Q: The target is the S1 motif domain of transcription elongation factor Spt6 from Emericella nidulans: GMVVPISIKSIRDDHIEGKLDCGVDALVGESEMTDRYDIPVRAIYSLHQTVPAKVMFLNRKTFTCNVSLR

The starting antibody Fv, with heavy (HC) and light (LC) chains each numbered sequentially, is: VH: EVQLQQSGPELVKPGASVKMSCKASGYDLLFFFMHWVKQKPGQGLEWIGYIVTYDGRTKYNEKFKGKATLTSDKSSSTAYMELSSLTSEDSAVYYCARLFSRKYWGQGTLVTVSA VL: DIVMTQSPATLSVTPGDRVSLSCRASQSISGFLHWYRQKSHESPRLLIKYANERASGIPSRFSGSGSGSDFTLSINSVEPEDVGVYYCQNRSSSPITFGSGTKLEIK

Backbone model:
């Protein structure tokens, strides 16, 4: 539930990869990239951009934090 | 490699219902749109709607509200579509697809409605 | 709903021909337009995304152009394997809509 900043490291068609300030990898799934699907994701976000992200859950096996940019 | 495996063909009578499945495998993302598309024989493509498999969010084409019901099981990465009150107009191939990523389509499920 | 109008409905060509397939949206969708090819008895396959970007693995003979409401898929030298039905897809709003298709045939 909490909102934290992430730095965008990769923008792909089906996900965005980022990093939290603490160094944990962030994963933004396809459905969590935006509510504005009338605009390409790359027109909304840029590499190295810092954006607020809502924490959904931490995958403890991969040390990857699933987050939402919605 | 991501694969979308759909359930087999269905031969059904008018007035009945049918439920088909679409299982995603080979991909660990939990938050994706599973779209459903109808294609009548020799005709074009018609978007039915989508479901987010992780949390069950749906969006329907208004034309298919009351006809199609989308559900999902996140533990098995399987999406389902149920079609109700079948008529001959429902005879078609139904695809599941990742339309926003545009890369993956299931093989299709043929539904034939025959008296 | 945004109506996608494709023309021509059928295009019969000789291998090596240069062809253009038209897709017109009933209102502006900017460049949020995708092109698919469906071969007989197969699922559709993505060719062009965002009006002008080839999908991974698509030969360079395929290209897309246009913006706003008028879009074109071009094949600069048709090969026999290009036979199929080509669909454009509106990505810009709900509901997602597809064009009626252009059937490409070899004479």
């Amino acid at each position: 539930g909490m909102v934290v900043p992430i730095s965008i490291k990769s923008i792909r068609d089906d996900h965005i990869e980022g990093k939290l300030d603490c160094g944990v990898d962030a994963l933004v799934g396809e459905s969590e990239m935006t509510d504005r699907y009338d605009i390409p994701v790359r027109a909304i976000y840029s590499l190295h951009q810092t954006v607020p992200a809502k924490v959904m859950f931490l995958n403890r096996k991969t040390f990857t934090c699933n987050v939402s940019l919605r | 490699e991501v694969q979308l495996q759909q359930s087999g063909p269905e031969l059904v009578k008018p007035g009945a219902s049918v439920k088909m499945s679409c299982k995603a495998s080979g991909y660990d993302l939990l938050f994706f749109f599973m779209h459903w598309v109808k294609q009548k024989p020799g005709q074009g493509l018609e978007w039915i709607g989508y479901i987010v498999t992780y949390d069950g969010r749906t969006k329907y084409n208004e034309k298919f509200k009351g006809k199609a019901t989308l559900t999902s099981d996140k533990s098995s990465s399987t999406a389902y579509m149920e079609l109700s009150s079948l008529t001959s107009e429902d005879s078609a191939v139904y695809y599941c697809a990742r339309l926003f990523s545009r890369k993956y389509w299931g093989q299709g499920t043929l539904v034939t409605v025959s008296a | 709903d945004i109506v996608m109008t494709q023309s021509p409905a059928t295009l019969s060509v000789t291998p090596g021909d240069r062809v253009s397939l038209s897709c017109r949206a009933s209102q502006s969708i900017s460049g949020f337009l995708h092109w698919y090819r469906q071969k007989s008895h197969e699922s559709p396959r993505l060719l062009i995304k965002y009006a002008n970007e080839r999908a991974s693995g698509i030969p360079s003979r395929f290209s897309g152009s246009g913006s706003g409401s008028d879009f074109t898929l071009s094949i600069n030298s048709v090969e026999p394997e290009d036979v199929g039905v080509y669909y454009c897809q509106n990505r810009s709003s709900s509901p997602i809509t597809f064009g009626s298709g252009t059937k490409l045939e070899i004479k």

A: All structures and effects here are model predictions, untested by experiment.

Q: What does HC R98Q/LC S93L do?

A: It is predicted to be neutral. HC R98 in CDR-H3 gives up its salt bridge to target E30, and LC L93 only grazes target D38. The salt bridge seems dispensable, and the starting design remains the incumbent.

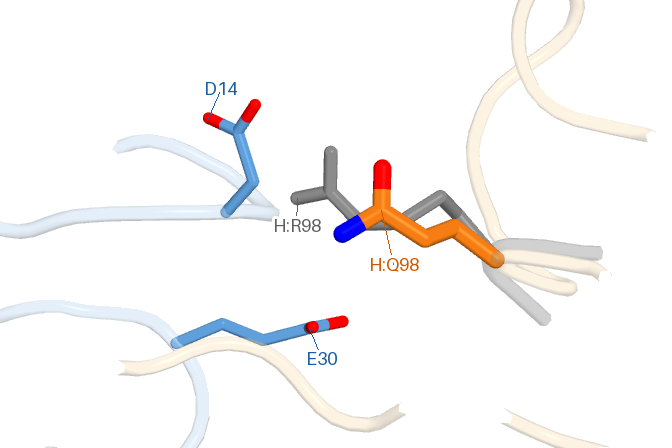
HC R98Q near target D14 and E30, with the old side chain gray, the new one orange and target residues blue. These views use one predicted model apiece and draw its polar contacts as dashes; some don't hold up in repeat predictions, and the text doesn't count them.

Q: And HC V52D/LC F32Y/LC E53D/LC R91K?

A: This variant comes out far behind in the prediction. It has no reliable pose, so contacts cannot identify the cause. HC V52 in CDR-H2 lay against target S31, and aspartate there might be repelled by neighboring target E30 and E32.

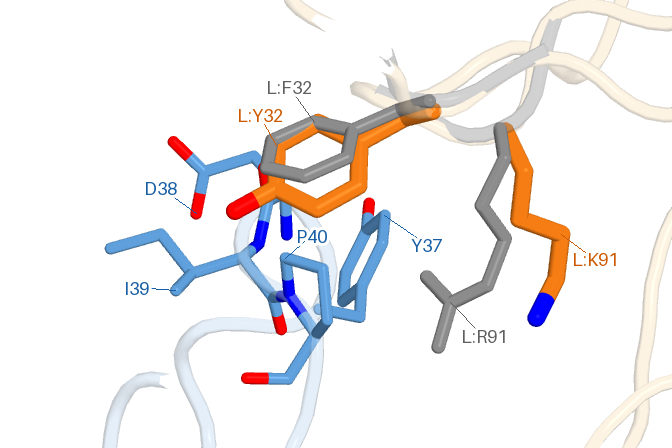
LC F32Y/LC R91K laid onto the earlier pose, beside target Y37, D38, I39 and P40.

Q: What about HC F33Y/HC R102S?

A: The pair is predicted to be neutral. In CDR-H1, HC Y33 keeps the backbone hydrogen bond to target E30, and its hydroxyl allows another to target Y37, without evident benefit. HC 102 makes no lasting contact either way.

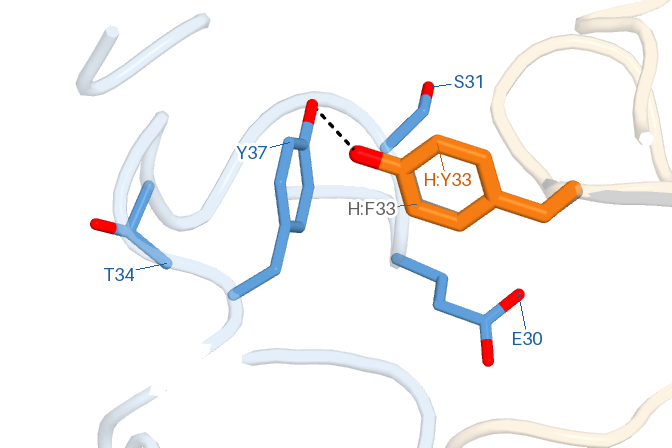
HC F33Y with target E30, S31, T34 and Y37.

Q: How does LC G31I/LC F32V/LC S94G fare?

A: It comes out ahead in the prediction and becomes the incumbent. In CDR-L1, LC F32 covered target D38, I39 and P40. The smaller valine keeps only D38, while LC I31 reaches P40, a nonpolar partner that glycine left untouched. Sharing this surface between two branched side chains may fit better. LC G94 makes no steady contact.

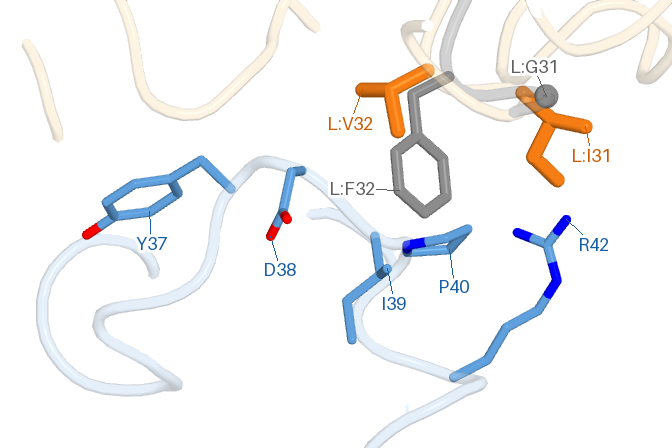
LC F32V/LC G31I with target Y37, D38, I39, P40 and R42.

Q: What happens with HC F33S/HC V52Q/HC R57N?

A: It is predicted to be strongly deleterious, and its placement is uncertain. The replacements remove a ring lying over target E30, S31 and Y37, a valine against S31, and a salt bridge to E32. Small or uncharged polar groups probably cannot supply that packing and charge pairing.

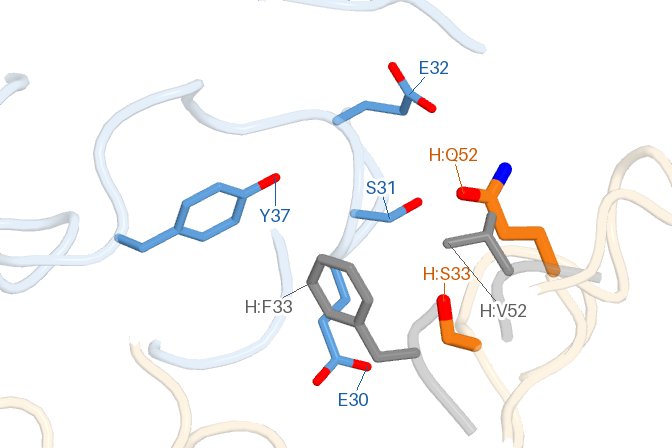
HC F33S/HC V52Q with target E30, S31, E32 and Y37.

Q: And HC F32Y/LC S92Y?

A: The prediction puts this pair ahead, making it the incumbent. HC Y32 touches target G29 as well as E30, and LC Y92 in CDR-L3 rests against target D38, which serine only brushed. The added contact plausibly outweighs the heavy chain's lost packing with target F57, though neither tyrosine is tested alone.

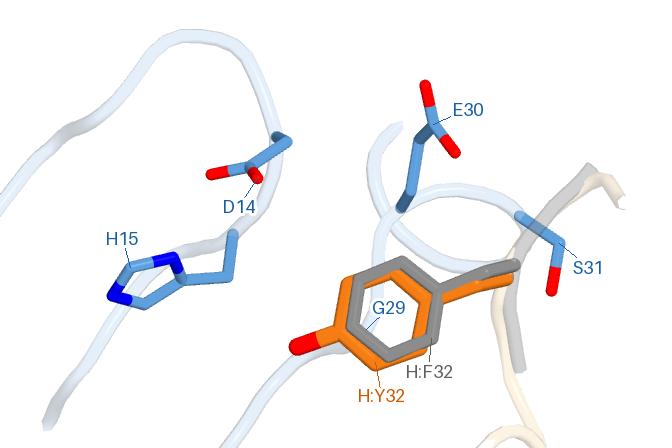
HC F32Y with target D14, H15, G29, E30 and S31.

Q: What of HC F33Y/LC A55L/LC P95V/LC I96V?

A: It is predicted to be beneficial, and all four replacements carry forward. HC Y33 again hydrogen-bonds to target Y37, while the light-chain replacements make no steady target contact. LC R91 trades a salt bridge to target E30 for packing against Y37, and LC I31 leaves target P40. Since HC F33Y appeared in a neutral variant, indirect loop adjustments may contribute.

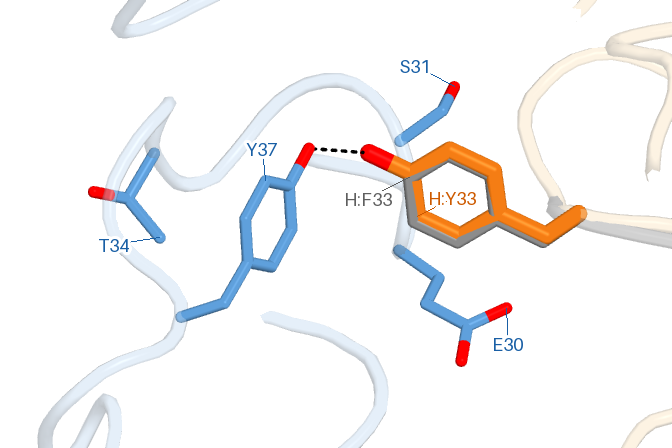
HC F33Y beside target E30, S31, T34 and Y37.

Q: How about HC Y32F/HC Y33F/HC R102S/LC V32F?

A: This comes out behind in the prediction. The heavy-chain rings keep their packing, but the hydrogen bond to target Y37 disappears. LC F32 regains target I39 and P40 while LC Y50 loses P40, suggesting that the two rings compete for it.

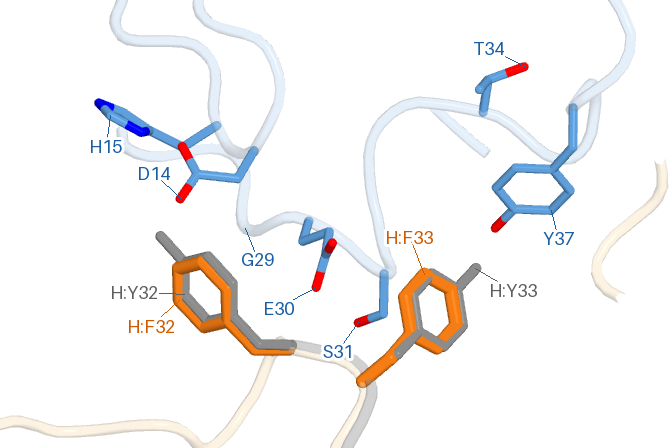
HC Y33F/HC Y32F with target D14, H15, G29, E30, S31, T34 and Y37.

Q: And HC S101L/LC Y50I/LC E53L/LC G94T?

A: The variant falls far behind in the prediction. CDR-L2 loses both the LC Y50 ring against target P40 and R42 and the LC E53 salt bridge to R42. New contacts, HC L101 with target D14 and LC T94 with target Y37, apparently cannot compensate.

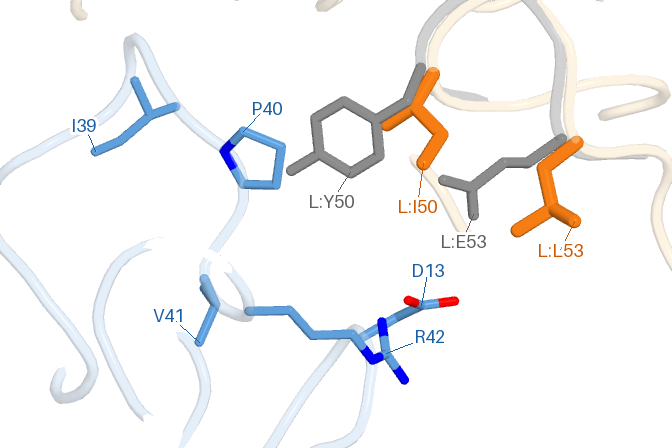
LC Y50I/LC E53L with target D13, I39, P40, V41 and R42.

Q: What does HC F31L/LC E53I do?

A: It is predicted to be neutral. HC L31 keeps the backbone hydrogen bonds to target E30 and S31, trading contact with G29 and N66 for F57. LC I53 loses the salt bridge to target R42 but also removes an acid near target D13, and these effects may cancel. That hints that the previous variant's loss involved more than LC E53.

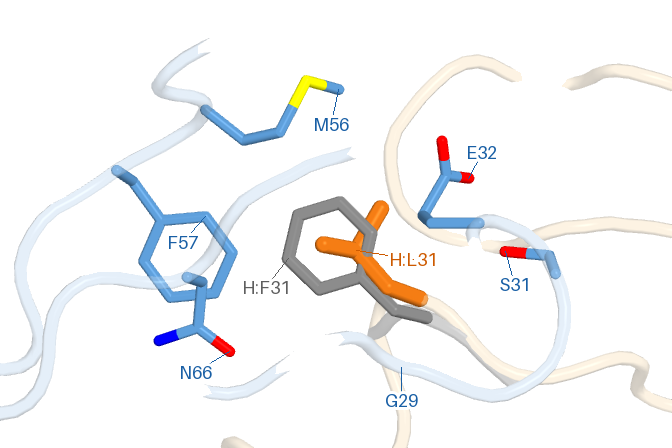
HC F31L with target G29, S31, E32, M56, F57 and N66.

Q: What about HC F100S/LC R91D/LC G94R?

A: It is predicted to be highly deleterious. HC F100 in CDR-H3 loses its packing against target D13, and LC D91 scarcely reaches target Y37, although LC R94 hydrogen-bonds to it. Losing a ring and adding an acid near this acidic surface could both hurt.

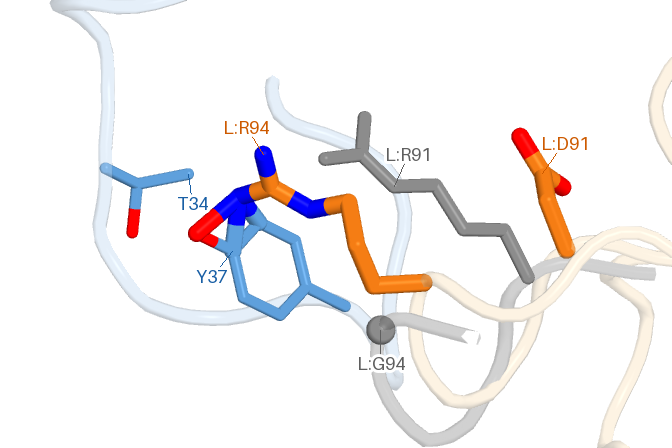
LC G94R/LC R91D with target T34 and Y37.

Q: And HC Y33N/HC R98H?

A: This pair lands far behind in the prediction, and the pose shifts. HC N33 hydrogen-bonds to target S31 but loses Y37, and the backbone bonds from HC 31 and 33 vanish. HC H98 drops arginine's salt bridge, by now with target D14. Because glutamine was tolerated at HC 98, the missing ring is the likelier cause.

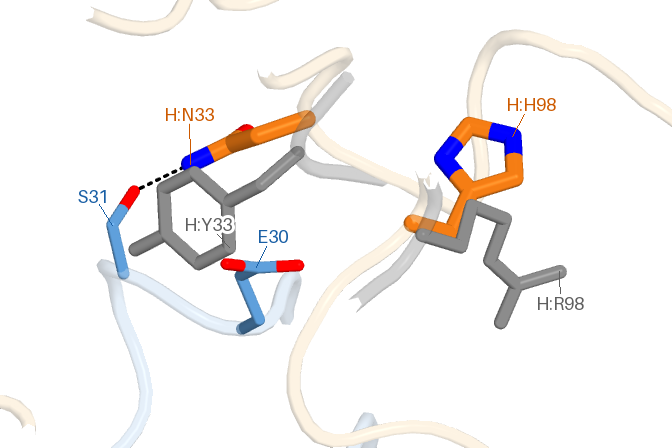
HC Y33N/HC R98H with target E30 and S31, the old binder laid onto the new pose.

Q: How does HC F100S/LC Y92R fare?

A: It is predicted to be deleterious. HC S100 exchanges packing against target D13 for a hydrogen bond to E30. LC R92 makes no lasting contact, despite a charge complementary to target D38, where tyrosine lay. Ring packing seems more useful than these polar alternatives.

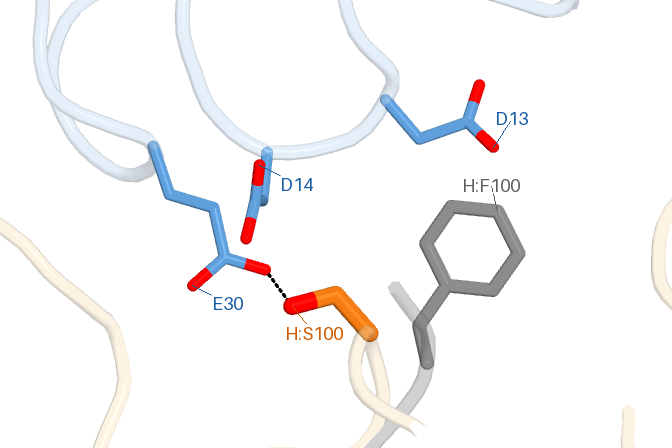
HC F100S with target D13, D14 and E30.

Q: What of HC S101G/HC R102S/LC V32A/LC G94R?

A: It comes out behind in the prediction, for reasons the contacts leave unclear. LC A32 still touches target D38, LC R94 gains packing with target Y37, and the CDR-H3 positions have little or no contact before or after. Two new or lost glycines could alter loop flexibility.

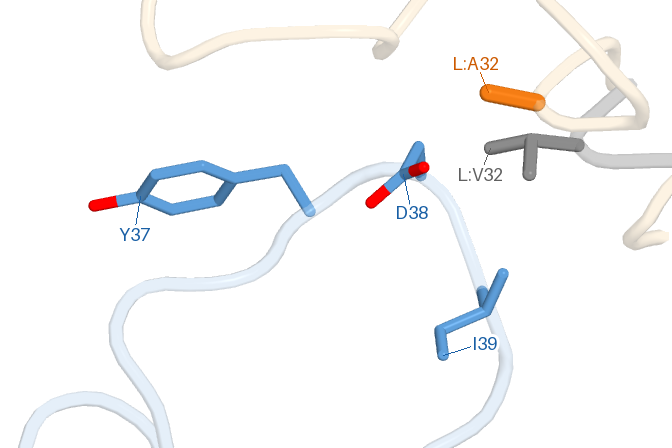
LC V32A with target Y37, D38 and I39.

Q: And HC F31T/HC Y54L/LC Y92L?

A: The prediction is deleterious. HC T31 keeps its backbone bonds but loses target M56 and N66. In CDR-H2, HC L54 gains target F57 but lacks tyrosine's hydrogen bond to the M56 backbone. LC L92 loses target D38. Any of the three missing rings could matter.

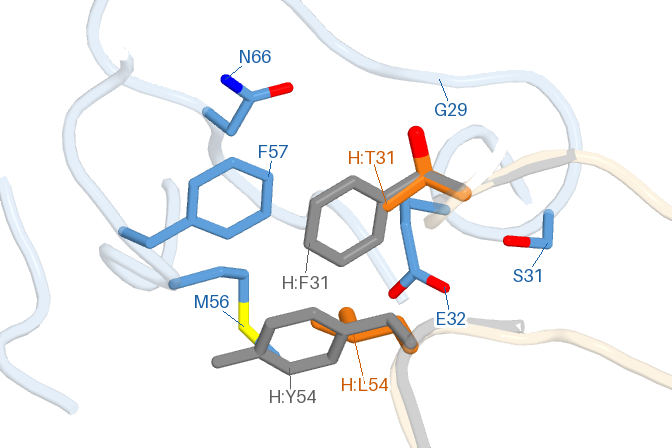
HC F31T/HC Y54L with target G29, S31, E32, M56, F57 and N66.

Q: What about HC R98G/HC S101A/LC Y92F?

A: It is predicted to be neutral, so the incumbent stays. HC R102 takes over the salt bridge to target D14 from HC R98, and HC A101 nestles against target D14 and E30. LC F92 still meets target D38, suggesting that the ring matters more than the hydroxyl.

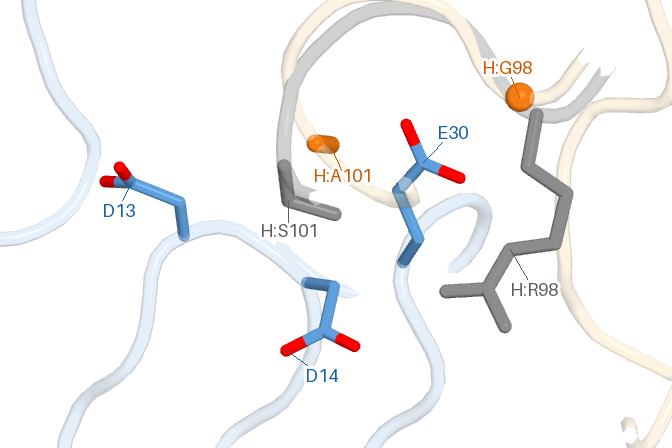
HC S101A/HC R98G with target D13, D14 and E30.

Q: Which design is best overall?

A: The incumbent, carrying HC F32Y/HC F33Y/LC G31I/LC F32V/LC A55L/LC S92Y/LC S94G/LC P95V/LC I96V, comes out far ahead of the start in the prediction, with a confidently modelled interface: VH: EVQLQQSGPELVKPGASVKMSCKASGYDLLFYYMHWVKQKPGQGLEWIGYIVTYDGRTKYNEKFKGKATLTSDKSSSTAYMELSSLTSEDSAVYYCARLFSRKYWGQGTLVTVSA VL: DIVMTQSPATLSVTPGDRVSLSCRASQSISIVLHWYRQKSHESPRLLIKYANERLSGIPSRFSGSGSGSDFTLSINSVEPEDVGVYYCQNRYSGVVTFGSGTKLEIK

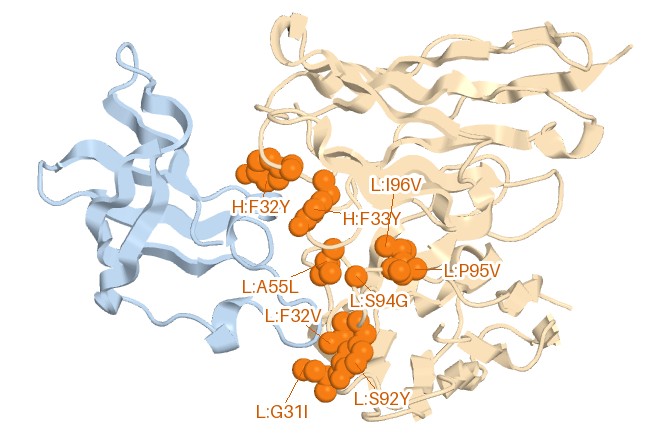
The final complex, with the target pale blue, the binder pale orange and side chains that differ from the start as orange spheres.

Q: What does this target want from a binder?

A: The predictions favor CDR-H1 backbone hydrogen bonds to target E30 and S31, supported by phenylalanine or leucine at HC 31 and rings at HC 32 and 33, preferably tyrosines. They also favor rings at HC 54 against target M56, HC 100 against target D13, LC 50 against target P40 and R42, and LC 92 against target D38, with a compact valine at LC 32.

The best design pairs HC R57 with target E32 and framework LC K49 with target D13, while the salt bridges from HC R98 and LC E53 appear replaceable. The predictions argue against small polar residues at HC 33 or 100 and, more tentatively, new acids at HC 52 or LC 91. Since replacements always came in groups, each single-position preference remains an inference.